The binder covers a mostly helical face of a copper chaperone from Dyadobacter. A hydrophobic patch lies in the middle of this face, bordered by charged and polar side chains. The binder is a nanobody (VHH), numbered sequentially along its chain rather than by an antibody scheme. Structures and outcomes here all come from computation, not measurement.

Target: MNDNLLNQAFILVFRTSINRKKDVRLLMPMLNACPEIINWHVDITDIDNVLRIESTHPDCLSVIEKIKQAGYMCEELNY

Starting nanobody: DVQLQASGGGSVQAGGSLRLSCVASQNILNFFIMGWYRQVPGSQRERVALIGEFGSVYAGSVEGRFTISRDNAKNSIYLQMNNLKPEDSAVYYCRALGRTLYWGQGTQVTVSS

Backbone model:
């Protein structure tokens, strides 16, 4: 893996309904298998259950669609 | 390319049980998540139960009554539905979430009061 990808990383932030540890465990293998995701984290204690993704691409539309298809709300937060 | 064949629907009285089956045409370890959705005419499909490598989740309306399971050797998932209610009547669809997203054919569940 080229270390320069970390200097070009895009930060994507989403409001979600991923609010329990079992929801995170369900989604984890899918998120870990996505080649464009460098790191991800869900704060299930946050009122918005914020999903933060460090990505090699400026968007993660295919991953977001999969999260929605698993029945979770997932909407981009624009700060 | 991936086929999901759902079966096991039917008609039962309220309080009864049914077991749905879904057989995949490929190794189900290729999917991150599999599960069941249901649809009443005029509504969007709603999540019923999903199973992944590290656990299962359920819709609140079915928790405690429905159990999802999988059998990797048979490339199958199952939904055991107990204490069925008329509001459980719907077409049930098998779902696989891998690199691409797949739906199976629906199977009708009808619960009479």
């Amino acid at each position: 893996m080229n270390d320069n990808l970390l200097n070009q990383a895009f930060i994507l932030v989403f409001r979600t309904s991923i609010n329990r540890k079992k929801d995170v465990r369900l989604l984890m293998p899918m998120l870990n298998a996505c080649p464009e995701i460098i790191n991800w984290h869900v704060d299930i204690t946050d009122i918005d259950n914020v999903l933060r993704i460090e990505s090699t691409h400026p968007d993660c539309l295919s991953v977001i669609e999969k999260i929605k298809q698993a029945g979770y709300m997932c909407e981009e937060l624009n700060y | 390319d991936v086929q999901l064949q759902a079966s096991g629907g039917g008609s039962v009285q309220a309080g009864g049980s049914l077991r749905l089956s879904c057989v995949a045409s490929q190794n189900i370890l290729n999917f991150f998540i599999m599960g069941w959705y249901r649809q009443v005419p005029g509504s969007q499909r709603e999540r019923v139960a999903l199973i992944g490598e590290f656990g299962s989740v359920y819709a609140g309306s079915v928790e405690g009554r429905f159990t999802i399971s999988r059998d990797n050797a048979k490339n199958s998932i199952y939904l055991q539905m107990n204490n069925l209610k008329p509001e459980d009547s719907a077409v049930y669809y098998c779902r696989a979430l891998g690199r691409t997203l797949y739906w199976g054919q629906g199977t009708q569940v009808t619960v009479s009061s």

The target's Leu26, Pro29, Met30 and Ala33 form the patch, with Arg20, Lys22 and Arg25 along one edge. A second helix contributes Lys66, Gln69 and Ala70, followed by Tyr72 in a loop. The nanobody's CDR1 and CDR2 cover the patch, while CDR3 meets the second helix. Each mutant is compared with its parent, the best design so far.

## Mutant 1: L29S and G55A

With L29S in CDR1 and G55A in CDR2, predicted affinity increases. Position 29 makes no lasting target contact as either residue. Gly55 only grazes the target's Leu26, whereas alanine's methyl group nestles against Lys22, Arg25 and Leu26. Filling that gap is the likelier explanation, though the mutations are not tested separately. In CDR3, Arg95 gains a hydrogen bond to the target's Gln69 backbone, while Gly98 and Arg99 lose theirs to Lys66. This mutant becomes the parent.

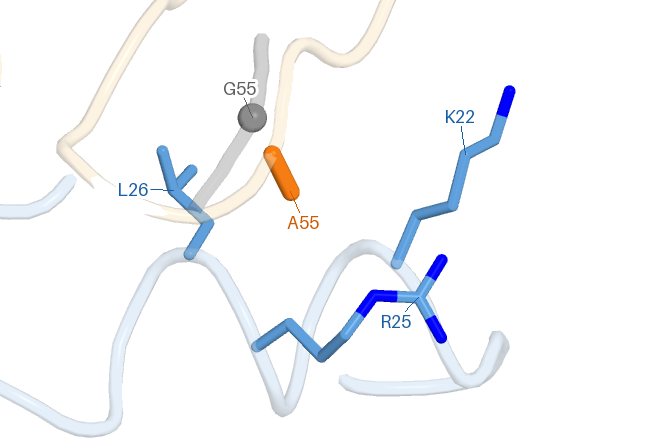
G55A beside Lys22, Arg25 and Leu26, with the old side chain in gray, the new one in orange and target residues in blue. Only one of the repeated predictions is pictured each time, with dashes for its possible hydrogen bonds; the text goes by what most predictions agree on, which may be fewer bonds.

## Mutant 2: F32L and I33L

Putting leucine at both CDR1 positions decreases predicted affinity. Phe32 spans the target's Pro29, Met30 and Ala33, but Leu32 reaches only Pro29. Leu33 keeps the target's Leu26 and loses Ala70, and the binder's framework Arg47 stops resting against Tyr72. Both replacements are hydrophobic, so shape probably matters here. The parent stays.

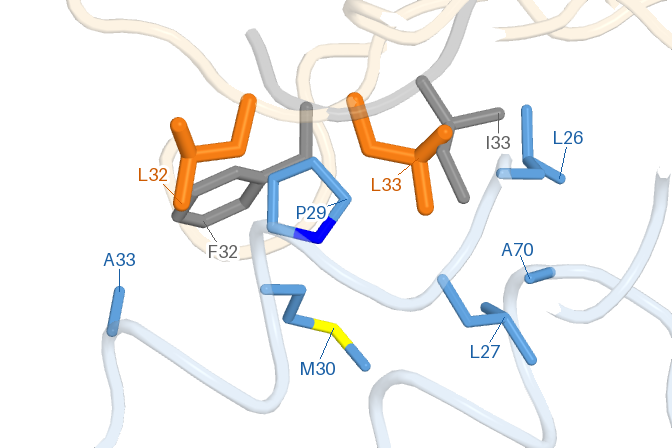
F32L and I33L with the target's Leu26, Pro29, Met30, Ala33 and Ala70.

## Mutant 3: Y58D

Y58D leaves predicted affinity essentially unchanged. Tyrosine and aspartate alike only brush the target's Arg20, so the new negative charge yields no salt bridge. The binder's Val57 slips off Leu26 at no evident net cost. This CDR2 position seems peripheral, and the mutation is not kept.

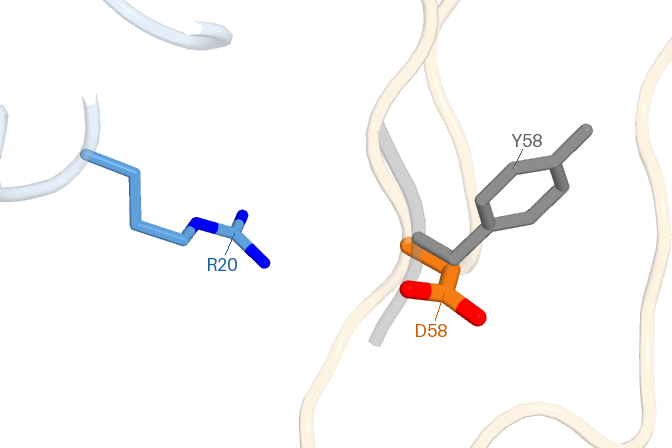
Y58D near the target's Arg20.

## Mutant 4: F54M

Predicted affinity holds steady with F54M. The CDR2 phenylalanine lies against the target's Arg25 and Pro29, and methionine preserves both contacts while also reaching Met28. A flexible hydrophobic chain can apparently stand in for the ring, but offers no advantage. Phe54 remains.

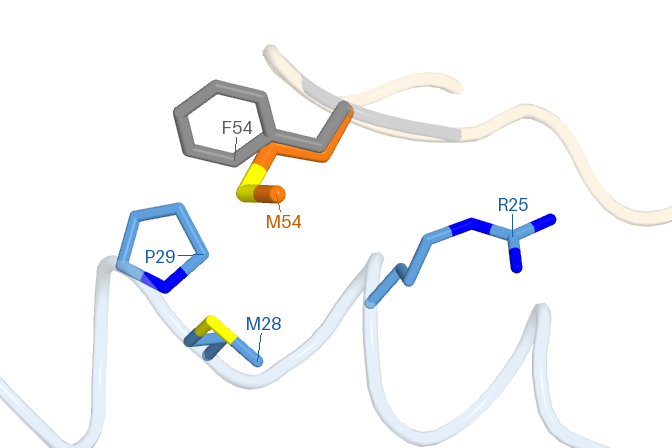
F54M with the target's Arg25, Met28 and Pro29.

## Mutant 5: I33L, F54Y and V57T

Together, I33L, F54Y and V57T decrease predicted affinity sharply. In the parent, Ile33 touches the target's Leu26 and Ala70, Phe54 covers Arg25 and Pro29, and Val57 meets Lys22, Asp23 and Leu26. The mutant cannot be placed reliably on the target, so its contacts are unknown. Adding hydroxyl groups to a largely nonpolar contact may contribute, but no single mutation can be blamed.

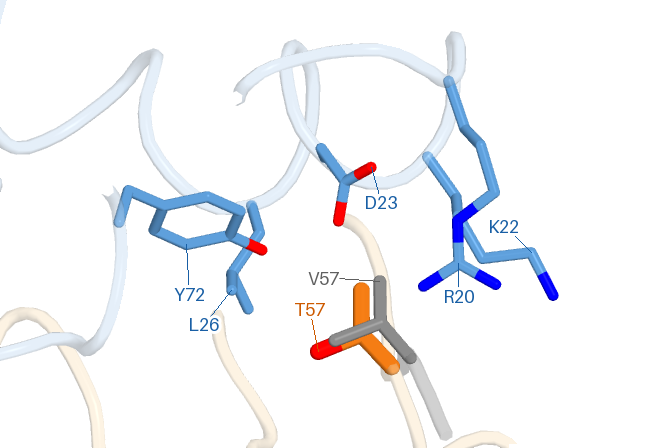
V57T among the target's Arg20, Lys22, Asp23, Leu26 and Tyr72.

## Mutant 6: G52D, Y58F and L97K

A large decrease in predicted affinity follows G52D, Y58F and L97K, and no dependable binding mode emerges. The parent's Gly52 sits at the edge of the target's Leu26, Tyr58 skims Arg20, and Leu97 in CDR3 rests on Gln69 and Ala70. Aspartate would put a charge beside a hydrophobic residue, and lysine would put one near the like-charged Lys66. Either could be costly.

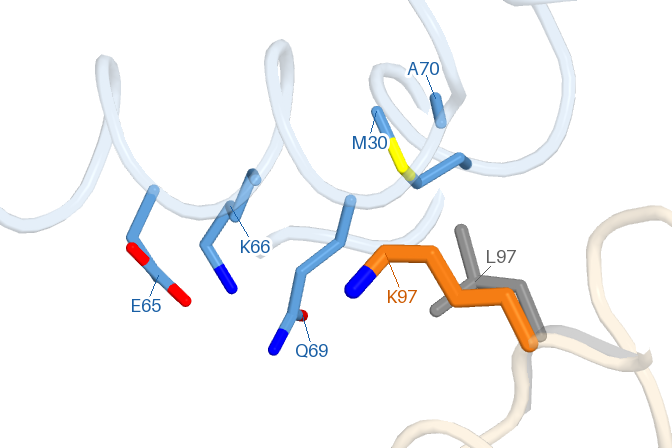
L97K, laid onto the parent's pose, near the target's Met30, Lys66, Gln69 and Ala70.

## Mutant 7: F32M and R95H

Predicted affinity decreases with F32M and R95H. Met32 still reaches the target's Pro29, Met30 and Ala33, and His95 retains the hydrogen bond that Arg95 makes to the Gln69 backbone. The contacts therefore do not explain the loss. Phe32 and Arg95 stay in the parent.

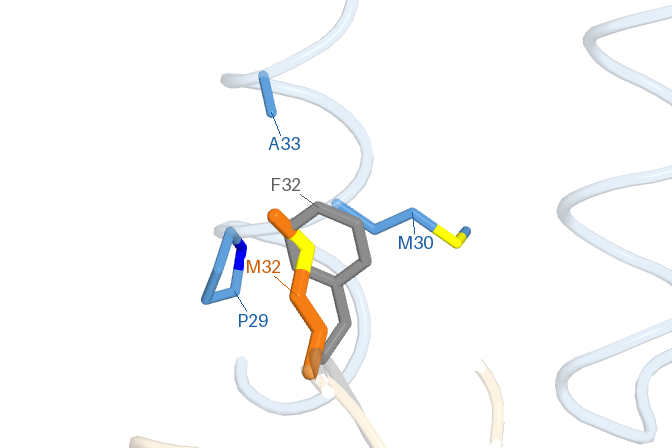
F32M against the target's Pro29, Met30 and Ala33.

## Mutant 8: G52M and A55E

The pair G52M and A55E brings a steep decrease in predicted affinity, leaving the complex without a trustworthy model. Both mutations enlarge small CDR2 residues next to the target's Leu26. Glutamate might seem a good partner for the target's Lys22 and Arg25, but Ala55 already lies directly against them, so crowding may outweigh any attraction.

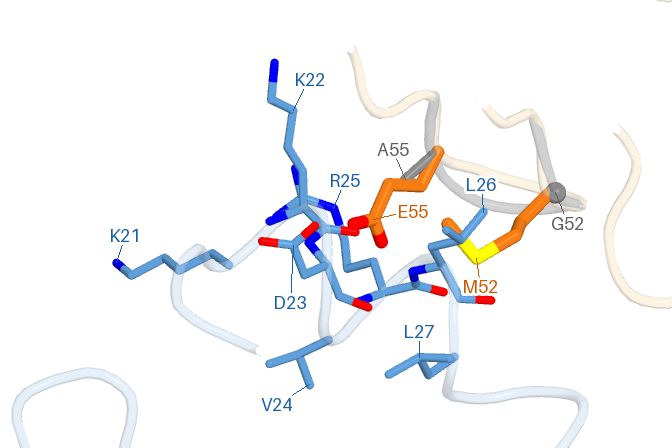
A55E and G52M, laid onto the parent's pose, beside the target's Lys22, Arg25 and Leu26.

## Mutant 9: F54N

On its own, F54N greatly decreases predicted affinity. Where phenylalanine presses against the target's Arg25 and Pro29, the shorter, polar asparagine hardly reaches either. Since methionine is tolerated, the position seems to need nonpolar bulk rather than an aromatic ring specifically.

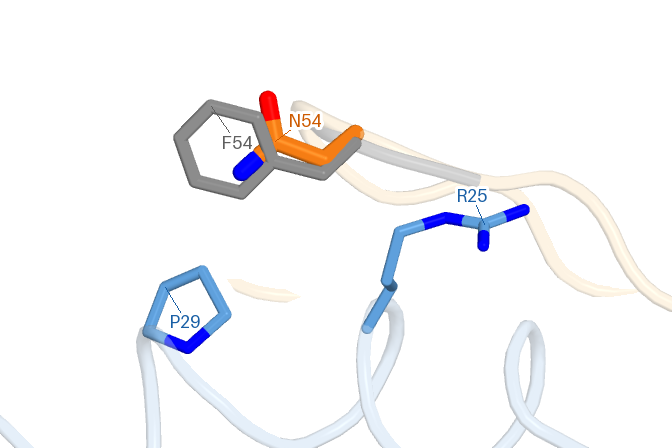
F54N with the target's Arg25 and Pro29.

## Mutant 10: A55W

Predicted affinity decreases drastically with A55W, and the nanobody no longer has a well-defined position on the target. Alanine fits closely among the target's Lys22, Arg25 and Leu26. A space that suits a methyl group is probably far too small for tryptophan's fused rings.

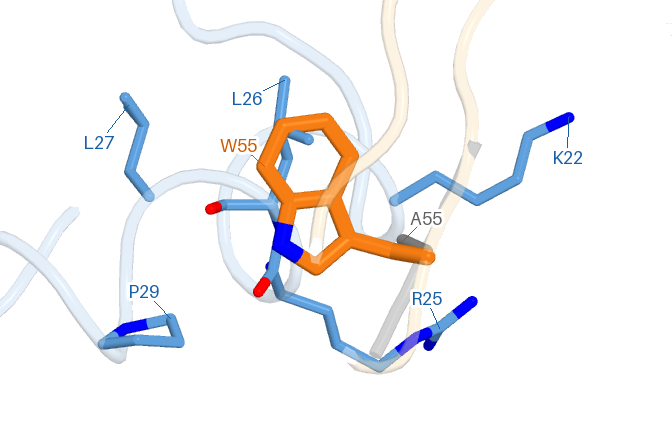
A55W, laid onto the parent's pose, among the target's Lys22, Arg25, Leu26 and Pro29.

## Mutant 11: I33M and L97S

Combining I33M with L97S decreases predicted affinity. Met33 holds the target's Leu26 but lets go of Ala70, and the small, polar Ser97 gives up leucine's contacts with Gln69 and Ala70. The binder's Arg47 also loses its packing against Tyr72. Thinner coverage of this side of the site plausibly accounts for the result.

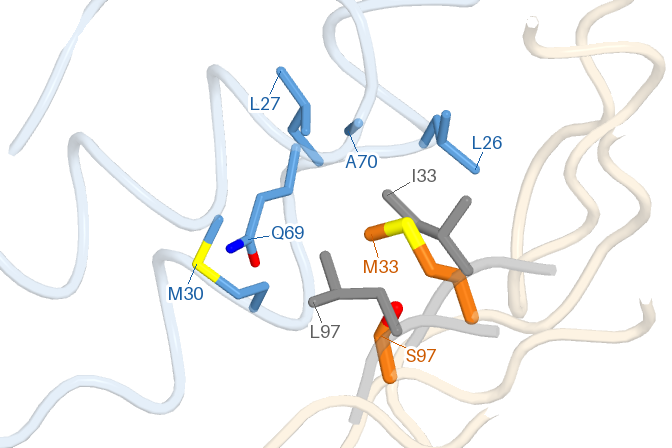
I33M and L97S with the target's Leu26, Met30, Gln69 and Ala70.

## Mutant 12: I33D, L50Y and G52D

With I33D, L50Y and G52D, predicted affinity decreases severely, and no credible arrangement of the complex is found. The parent's Ile33 and Leu50 both lie against the target's Leu26, with Gly52 close by. Surrounding that leucine with carboxylates and a bulkier ring likely spoils both the chemistry and the fit.

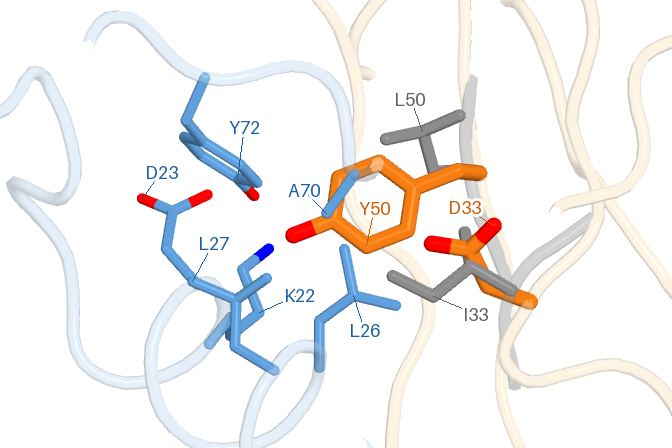
I33D and L50Y, laid onto the parent's pose, near the target's Leu26, Ala70 and Tyr72.

## Mutant 13: E53R, S56E and L97V

E53R, S56E and L97V produce a large decrease in predicted affinity. Arg53 settles against the target's Pro29, which Glu53 only grazes, and Glu56 remains as distant a partner for Lys22 as serine is. The shorter Val97 loses Gln69 and Ala70 and merely brushes Met30. The binder's Arg99 regains its backbone hydrogen bond to Lys66, but the gains evidently fall short. Lost packing at 97 is one possible cause.

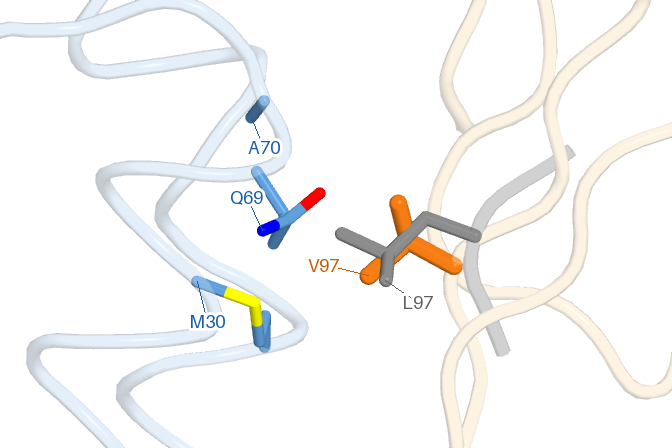
L97V with the target's Met30, Gln69 and Ala70.

## Mutant 14: F32L, E53R and F54N

Predicted affinity decreases strongly for F32L, E53R and F54N. Leu32 keeps the target's Pro29 and Met30 but misses Ala33, Arg53 finds no stable partner, and Asn54 again withdraws from Arg25 and Pro29. F54N causes a large loss alone, so this result says little about the other mutations.

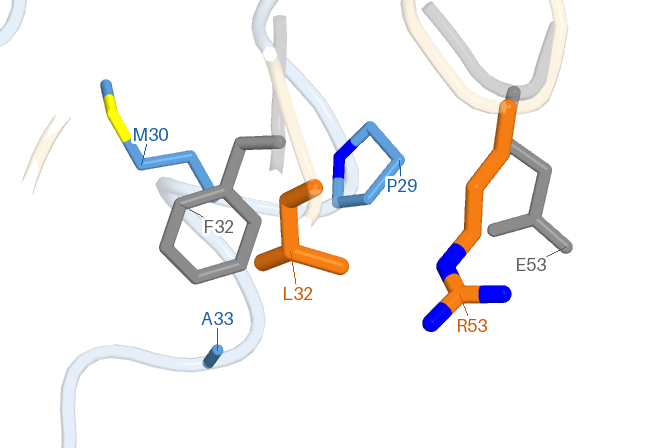
F32L and E53R near the target's Pro29, Met30 and Ala33.

## Mutant 15: I33L and Y58G

Pairing I33L with Y58G decreases predicted affinity by a wide margin. Leu33 again retains the target's Leu26 without Ala70, and the binder's Arg47 again loses its packing against Tyr72. Gly58 drops a marginal contact with Arg20. Aspartate is tolerated at 58, so any harm from glycine may come from a looser backbone rather than the missing ring.

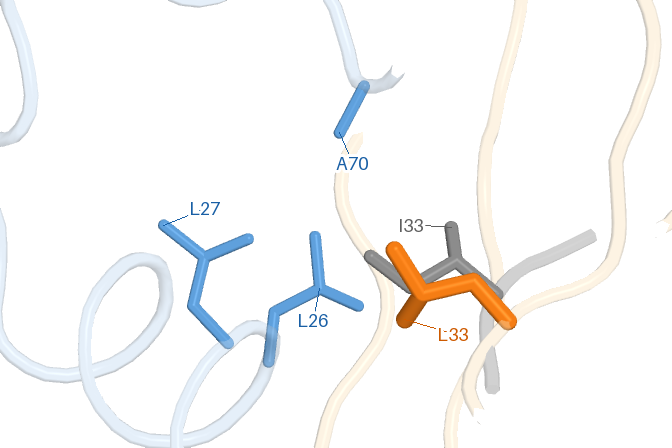
I33L with the target's Leu26, Leu27 and Ala70.

## Mutant 16: I51Y, A55I and V57K

The CDR2 mutations I51Y, A55I and V57K sharply decrease predicted affinity, and the modelled placement becomes unreliable. Ile51 has only slight contact with the target's Leu26, but Ala55 and Val57 both sit snugly against Lys22 and Leu26. Isoleucine may overfill position 55, while Lys57 would bring positive charge toward the target's Arg20 and Lys22.

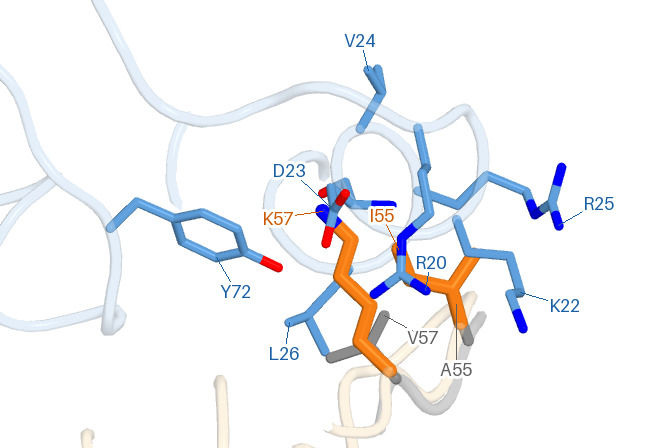
V57K and A55I, laid onto the parent's pose, near the target's Arg20, Lys22, Arg25 and Leu26.

## Mutant 17: A55G and V57T

A55G with V57T gives a major decrease in predicted affinity. Gly55 goes back to skimming the target's Leu26, and Thr57 trades valine's packing for hydrogen bonds to Arg20 and Asp23. Elsewhere, the binder's Leu50 gains contact with Tyr72 and Arg95 bonds to the Ala70 backbone. These additions apparently cannot replace the close fit around Lys22 and Leu26.

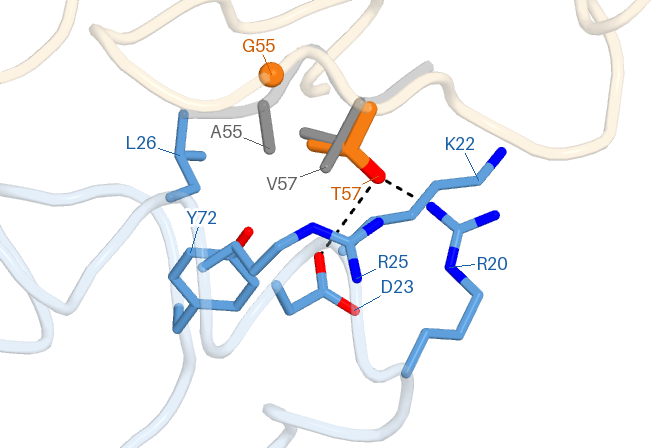
V57T and A55G with the target's Arg20, Lys22, Asp23, Arg25 and Leu26.

## Mutant 18: S56T, R95G and R99K

Predicted affinity increases with S56T, R95G and R99K. Thr56, like serine, only just reaches the target's Lys22. Gly95 forfeits the hydrogen bond to Gln69, while Lys99 makes a backbone hydrogen bond to Lys66 that the parent's Arg99 lacks. The binder's Leu97 shifts from Gln69 and Ala70 to Lys66, and Phe54 gains a backbone hydrogen bond to Arg25. Removing a bulky arginine may let CDR3 settle differently, though no mutation is isolated. All three pass into the new parent.

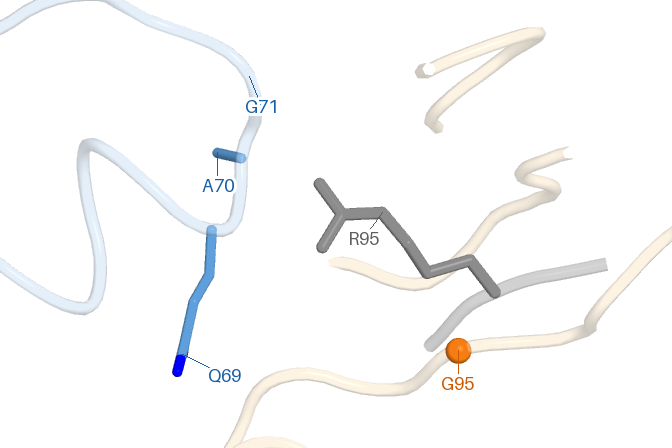
R95G beside the target's Gln69, Ala70 and Gly71.

## Mutant 19: G95M

Adding G95M increases predicted affinity. Glycine makes no lasting contact, and methionine touches the target's Gln69 only lightly, but the binder's Leu97 recovers its packing against Gln69. The benefit may be indirect, with an uncharged side chain supporting the CDR3 loop. The mutation is kept.

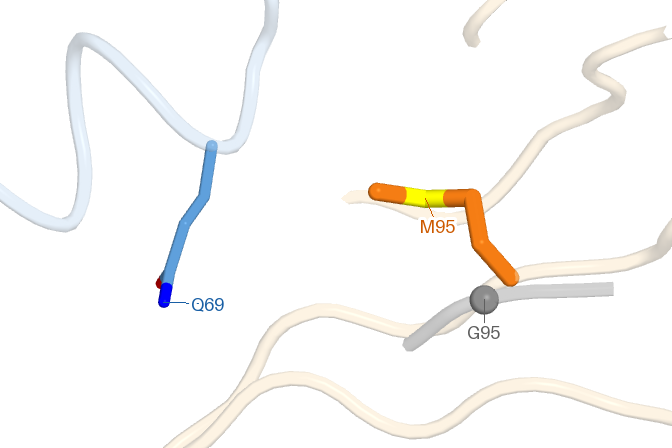
G95M next to the target's Gln69.

## The resulting design

Mutant 19 is the best overall, carrying L29S, G55A, S56T, R95M and R99K relative to the start. Its predicted affinity is far higher than the starting nanobody's, and its interface is modelled with confidence.

Final nanobody: DVQLQASGGGSVQAGGSLRLSCVASQNISNFFIMGWYRQVPGSQRERVALIGEFATVYAGSVEGRFTISRDNAKNSIYLQMNNLKPEDSAVYYCMALGKTLYWGQGTQVTVSS

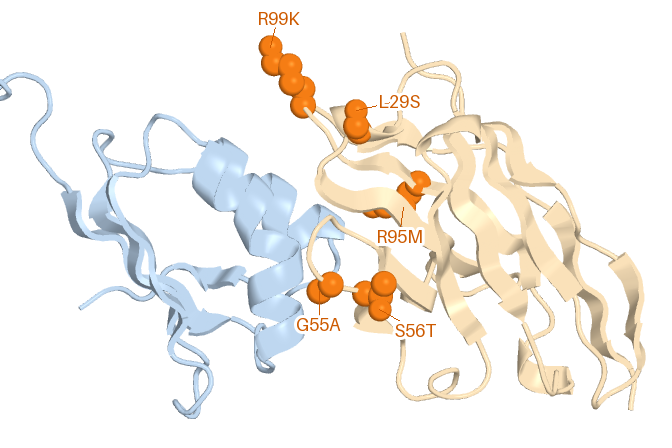
The final complex, with the target in pale blue, the binder in pale orange and side chains that differ from the start as orange spheres.

## What this target wants

The predictions favor a close, nonpolar fit around the target's Leu26, supplied by the binder's Ile33, Leu50, Ala55 and Val57. Position 55 does best with alanine: tryptophan is very costly alone, and mutants carrying glutamate, isoleucine or glycine also score poorly in prediction. Phe32 spreads across Pro29, Met30 and Ala33, while position 54 needs a sizeable hydrophobic side chain, phenylalanine or methionine, over Pro29.

On the second helix, the predictions favor Leu97 against Lys66 and Gln69, with methionine rather than glycine at 95. Leu101 also contacts Gln69, and the Lys99 backbone bonds to Lys66. The framework adds hydrogen bonds from Tyr37 to the Gln69 backbone and from Arg47 to Ala70 and Tyr72, plus a salt bridge from Glu63 to Lys22, although no mutant tests these residues.

The changes to avoid, by these predictions, are bulk at 55 and a small polar residue at 54. On the weaker evidence of combined mutations, it is also best to avoid charge or bulk at 52, replacing Phe32 or Ile33, shortening Leu97, and trading Val57 for a polar side chain.